Client: What is the starting design, and how does it sit on the target?

Consultant: It is a helical minibinder against a metal-dependent phosphohydrolase.

Target: MQHLDHAIQIALEAHEGQADKTDRPYFEHCQRVALLVSGDETRTVAYLHDVAEKGNGWTLDRLREEGFPPAIISAVDALTRRPDEADDDFVRRAASNPLALPVKQADLEDNLRQAEQAGKNTEKYQSGLDLLRDLRSGQ

Starting binder: MSERDRRIFELAERAYRRLLEEGALSGSIAAAAEAVRRRLENSGLSREEAFRAAAYLVRYVLEEADRRKRRRRRQ

This is the structural model for those sequences.
């Protein structure tokens, strides 16, 4: 319970002043992703999912220092793109983590909708969703 | 929950209520949380405590959304 409240607090702070593809506050994206998943642990990951990649002054090490359990840190790490990582490899890596998988699904869904609304390229997000569908069906 | 946490949560609820009464809130929880955060920080809460108060309100909205989903399934 208190990890979720803490993650919401960090996401509000880390994304202060940041905008999504539709020029709305970035925190609204985090909230939509959190609403698409269930359970305190998964929602904790949802609020934190871009903090290390986009958050002002935040890193995975800083999240560890805040006291989040290793399972949460591992899932956020799985949702943080690595240098030179291909899009498909990133999706597969996120899909291999049980907490990260539903968050990655929701993140791709929300980004697809944002891209559609903003008139931006949607191919990356649709391809990621197709890959997740194939992985879940054993393809 | 600590005595300090209870006071922070109470302050969050009161600030939210005052902003509603003043007609100062837009329709999104993110905007409401930011308005509460600013009001409490301007009234003397530390930045950390003001963001903590705002997070409480966002949490409350998540719980309300879950409660509404359960009610719809019963209806």
């Amino acid at each position: 319970m208190q990890h979720l409240d803490h993650a919401i607090q960090i996401a509000l702070e880390a994304h202060e002043g940041q905008a999504d593809k539709t020029d709305r506050p970035y925190f609204e994206h985090c909230q939509r992703v959190a609403l698409l998943v269930s359970g305190d642990e998964t929602r904790t990951v949802a609020y934190l999912h871009d903090v290390a990649e986009k958050g002002n002054g935040w890193t995975l090490d800083r999240l560890r220092e805040e006291g989040f359990p290793p399972a949460i840190i591992s899932a956020v790490d799985a949702l943080t793109r690595r240098p030179d990582e291909a899009d498909d490899d990133f999706v597969r890596r996120a899909a291999s983590n049980p907490l990260a998988l539903p968050v990655k699904q929701a993140d791709l869904e929300d980004n697809l909708r944002q891209a559609e609304q903003a008139g931006k390229n949607t191919e990356k997000y649709q391809s990621g969703l197709d890959l997740l569908r194939d992985l879940r069906s054993g393809q | 929950m600590s005595e300090r946490d209870r006071r922070i949560f109470e302050l969050a609820e009161r600030a939210y209520r005052r902003l509603l009464e003043e007609g100062a809130l837009s329709g999104s929880i993110a905007a409401a949380a930011e308005a509460v955060r600013r009001r409490l920080e301007n009234s003397g809460l530390s930045r950390e405590e003001a963001f903590r108060a705002a997070a409480y309100l966002v949490r409350y909205v998540l719980e309300e959304a879950d409660r509404r989903k359960r009610r719809r399934r019963r209806q």

All structures and outcomes here are computed predictions, not measurements. The binder's third helix lays F51, A55, V58 and L62 along a largely hydrophobic strip that includes target I8, L12, F27, L35 and Y47, with salt bridges around the edges. Binder S28 and the second helix meet target E28 and Q31. Each design is compared with the parent, the best so far.

Client: Is R37K/R52F a tighter or looser binder than the parent?

Consultant: Much looser, by prediction. In the parent's second helix, R37 forms a salt bridge with target E16, while R52 in the third lies against target Q9. The variant has no reliable placement, and the mutations' effects cannot be separated.

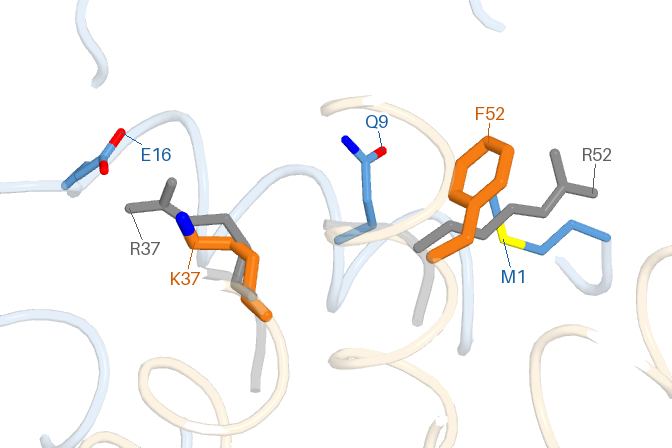
R37K/R52F near target M1, Q9 and E16, with old side chains gray, new ones orange and target residues blue. Throughout, dashed lines are the polar contacts of just the one model drawn; some don't hold up in repeat predictions, and the text doesn't count them.

Client: Does V61I hurt or help?

Consultant: It hurts predicted binding. V61, in the third helix, only grazes target Q31. Isoleucine adds just one carbon, yet the binding mode becomes uncertain, and that faint contact does not explain why.

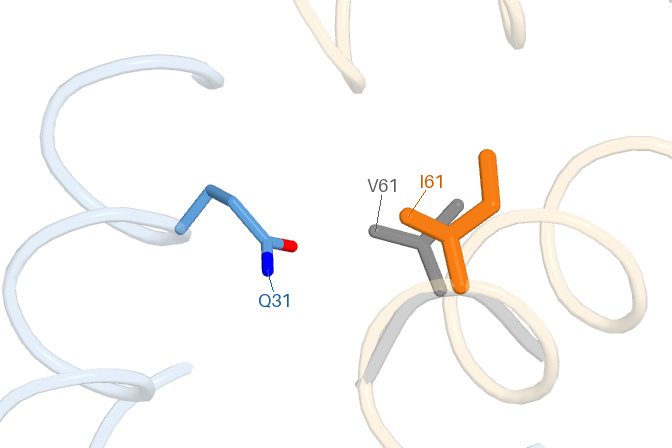
V61I beside target Q31.

Client: Is D66E favourable or unfavourable?

Consultant: Unfavourable, as modelled. D66, late in the third helix, pairs with target R43. Glutamate keeps the charge but finds no lasting partner. The binder shifts, losing contacts with target L4, Q31 and Y47, so this salt bridge seems to need the shorter side chain.

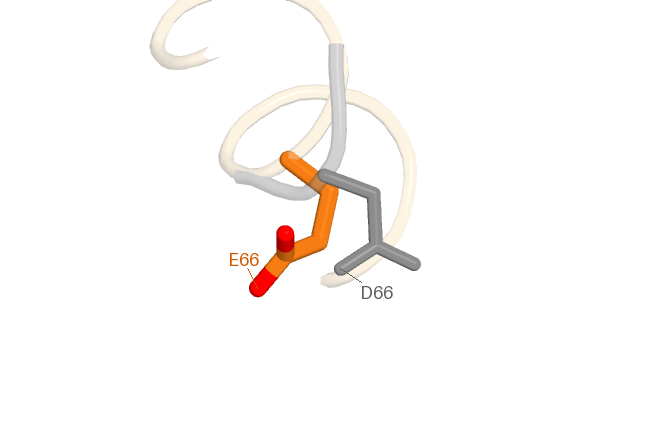
D66E, with the old binder laid onto the new pose and no target residue close enough to draw.

Client: I'm deciding whether to order I29V/R47V. Is it better or worse?

Consultant: Binding is expected to be far worse. I29 in the second helix rests against target Q31, and R47 in the third pairs with target E16. The valines trim one side chain and remove the other's charge. No dependable pose emerges, and either could be responsible.

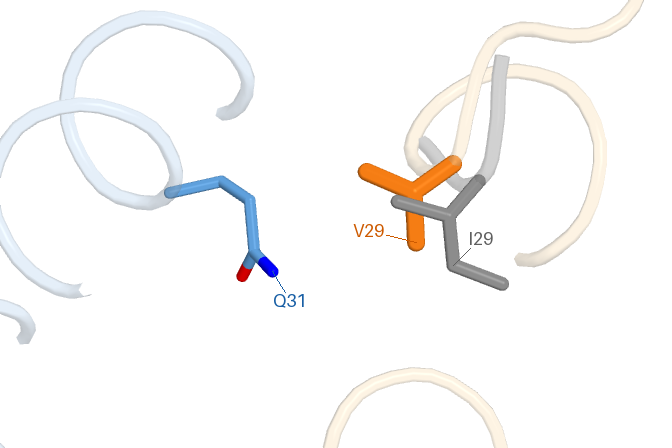
I29V beside target Q31.

Client: Does F51L/A55K leave binding unchanged?

Consultant: No, predicted binding falls sharply. F51 covers target L12 and E13, and A55 nestles against target I8 and Q9. A long, charged lysine may not fit where alanine does, but the placement is uncertain and this pair alone cannot assign blame.

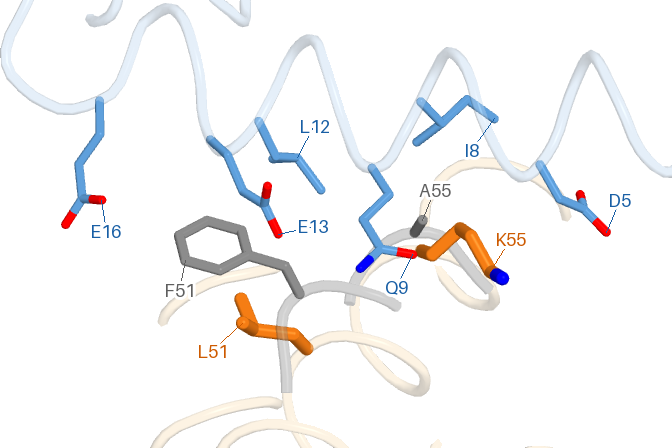
F51L/A55K among target D5, I8, Q9, L12, E13 and E16.

Client: Does F51S/D66E favour or disfavour binding?

Consultant: It strongly disfavours it in the prediction, with no trustworthy pose. Serine removes the ring covering target L12 and E13, while glutamate lengthens the partner of target R43. D66E alone costs less, so F51S probably adds to the loss.

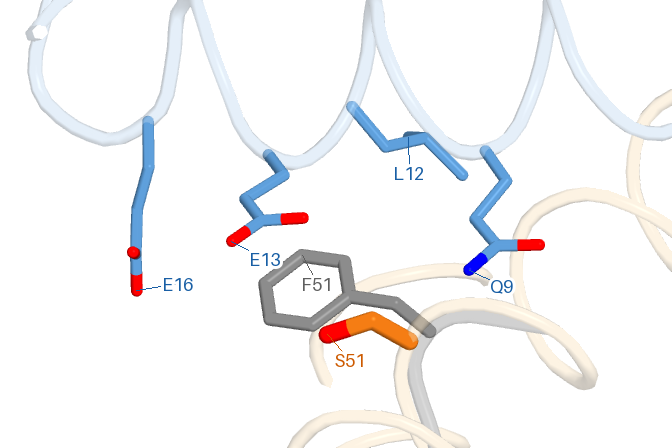
F51S laid onto the parent's pose, near target Q9, L12, E13 and E16.

Client: Is A33E/D66E tighter or looser?

Consultant: Looser, as computed. A33, in the second helix, brushes target L12, an unlikely partner for a carboxylate. The variant has no settled position, but D66E already loses ground alone, so A33E's share is unclear.

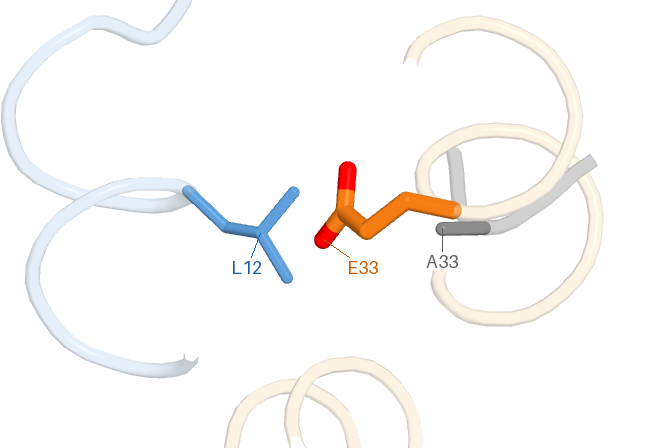
A33E laid onto the parent's pose, beside target L12.

Client: Does F51L by itself hurt or help?

Consultant: It is predicted to hurt. Leucine keeps the contacts with target L12 and E13 and adds Q9, while binder R59 loses its salt bridge to target D40. Touching more residues is evidently not enough. The drop is smaller than with F51L/A55K, suggesting A55K does harm of its own.

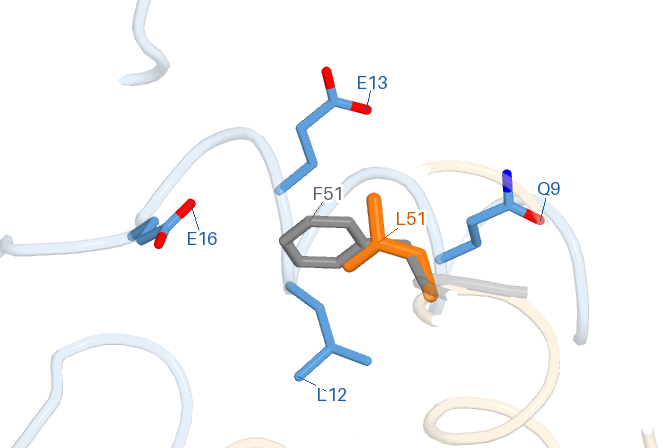
F51L near target Q9, L12, E13 and E16.

Client: Is R59L favourable or unfavourable?

Consultant: Very unfavourable, by prediction. R59, in the third helix, leans on target L4 and forms salt bridges with target D5 and D40. Leucine offers hydrophobic surface but no charge, and the pose becomes unreliable. Arginine's charge and reach probably both matter.

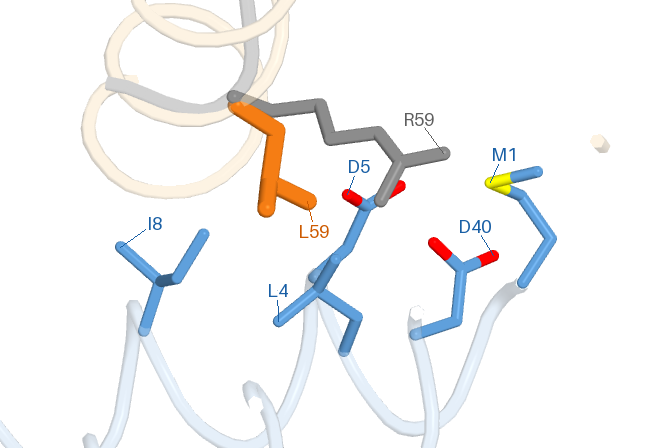
R59L laid onto the parent's pose, among target M1, L4, D5, I8 and D40.

Client: If I order A55L, should I expect better or worse binding?

Consultant: Expect worse. Leucine replaces the small methyl group against target I8 and Q9, and the docking becomes uncertain. Together with A55K, this suggests there is little room here, even for a hydrophobic side chain.

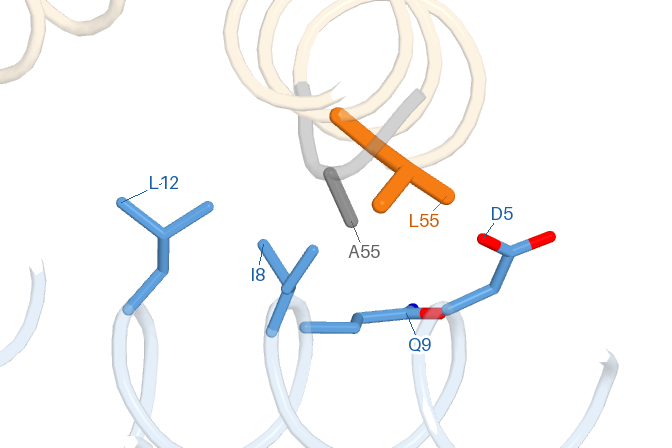
A55L among target D5, I8, Q9 and L12.

Client: Does A54G leave binding unchanged?

Consultant: No, modelled binding goes down. Both residues make only glancing contact with target L12, so the contacts offer no explanation. Glycine's flexibility may destabilise the third helix.

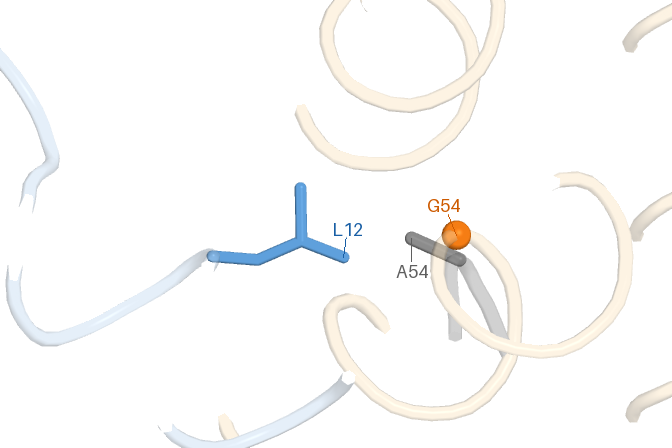
A54G beside target L12.

Client: Does A33R favour or disfavour binding?

Consultant: It heavily disfavours predicted binding. Arginine replaces the alanine beside target L12, leaving no credible pose. Neither charge tried here brings a gain, which suggests a tight, nonpolar spot.

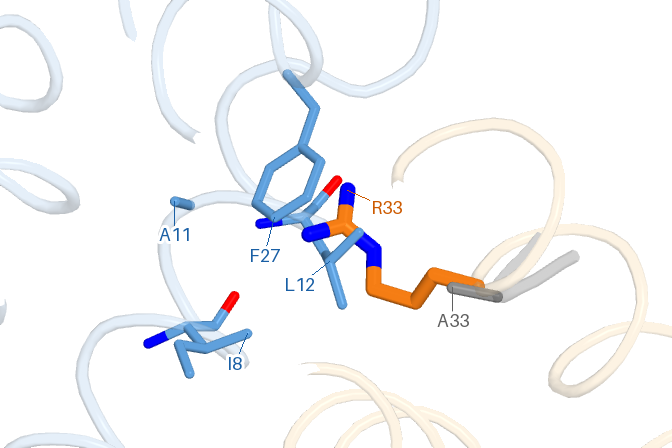
A33R laid onto the parent's pose, near target I8, A11, L12 and F27.

Client: Is F51W tighter or looser?

Consultant: Looser, in the model. The larger ring keeps target L12 and E13 and also reaches Q9 and E16. Binder R59 gains contact with target D5 but loses L4 and the D40 salt bridge. Extra bulk seems poorly rewarded on this partly acidic patch.

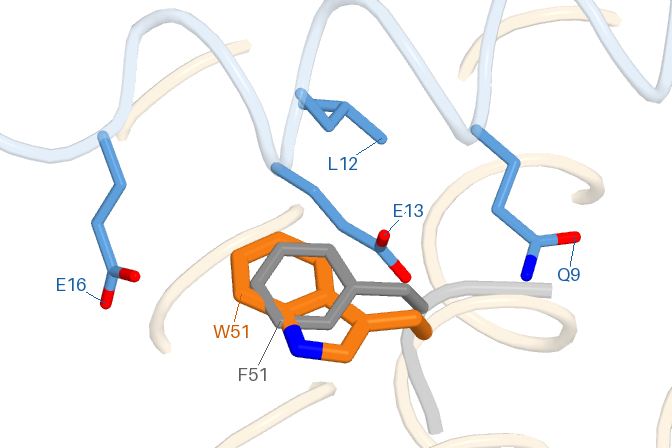
F51W near target Q9, L12, E13 and E16.

Client: Does F51K hurt or help?

Consultant: It helps predicted binding and becomes the parent. Lysine gives up target L12, lies along Q9 and forms a salt bridge with E13. That pairing, unavailable to leucine, serine or tryptophan, plausibly explains the gain. Binder A33 now settles against target L12, A30 against P25, and R59 against D5. The salt bridges to target E16 and D40 disappear, so they look dispensable in this design.

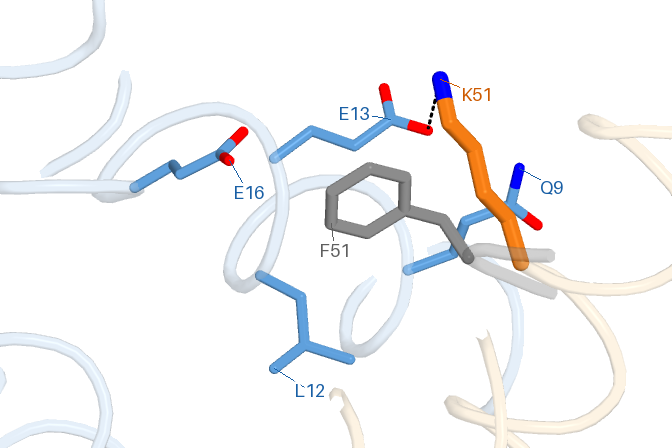
F51K near target Q9, L12, E13 and E16.

Client: Is S28T/R70N favourable or unfavourable?

Consultant: Favourable, as computed, and both mutations join F51K in the parent. In the loop before the second helix, S28's hydrogen bond to target E28 gives way to threonine resting against it. The backbone of binder I29 and A30 now hydrogen-bonds to that glutamate, while binder A30 loses target P25 and E48 loses its hydrogen bond to target Q9. Binder position 70 has no persistent target contact either way. S28T is therefore the likelier contributor, though neither mutation is tested alone.

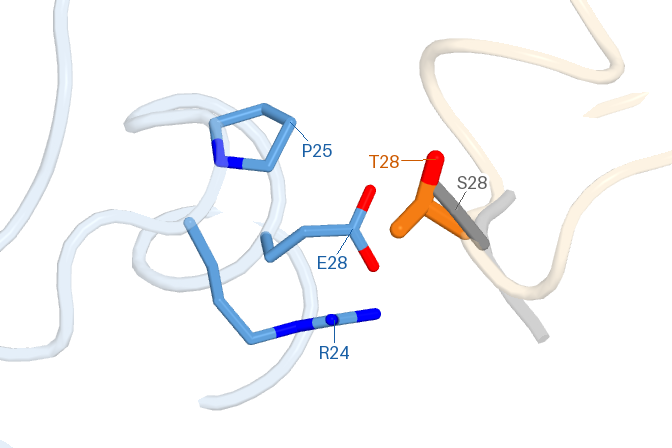
S28T near target R24, P25 and E28.

Client: Would K51F/L62I be a better or worse one to order?

Consultant: Worse, by prediction, so the parent stays. Phenylalanine regains target L12 but forfeits the E13 salt bridge. Binder position 62 keeps target R43 but trades A34 and L35 for Y47. The backbone hydrogen bonds to target E28 vanish, although binder T28 gains one to it, and binder E34 comes close to the like-charged target E16. Undoing F51K probably contributes, leaving L62I's own effect unknown.

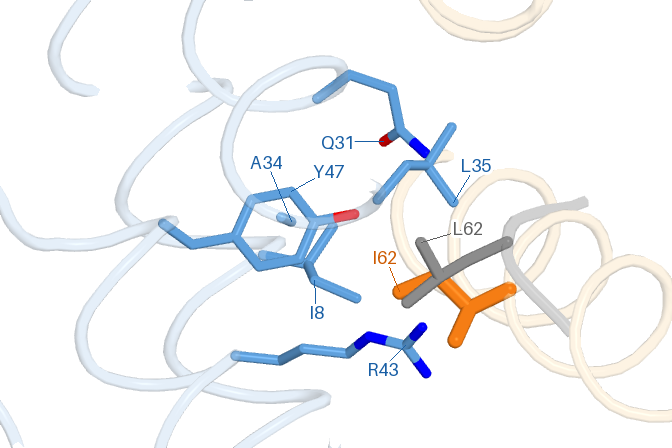
L62I among target I8, Q31, A34, L35, R43 and Y47.

Client: Which design comes out best overall?

Consultant: S28T/F51K/R70N, which is predicted to bind far better than the start and has a confidently modelled interface.

Final binder: MSERDRRIFELAERAYRRLLEEGALSGTIAAAAEAVRRRLENSGLSREEAKRAAAYLVRYVLEEADRRKNRRRRQ

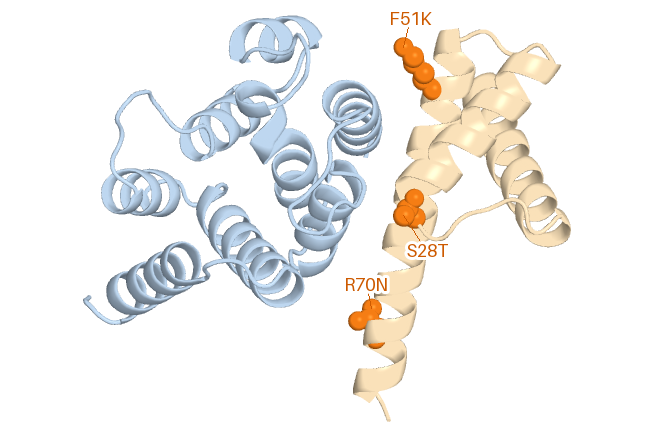
The final complex, with the target pale blue, the binder pale orange and side chains that differ from the start as orange spheres.

Client: What does this target want from a binder?

Consultant: The predictions favour a close-fitting nonpolar centre with well-placed charges around it. Binder V58 covers target I8, F27 and Y47, and L62 meets target A34, L35 and R43. Alanine suits binder positions 33 and 55, against target L12 and I8.

At the edges, they favour binder K51 for target E13, R59 for target D5, and the short D66 for target R43. The best design also has K69 hydrogen-bonding to the backbone of target L35, and T28 beside target E28, which accepts backbone hydrogen bonds from binder I29 and A30.

On the binder, the predictions argue against bulk or charge at 33 and 55, glycine at 54, isoleucine at 61, leucine at 59, glutamate at 66, and a hydrophobic side chain at 51 where lysine can reach the target's acid.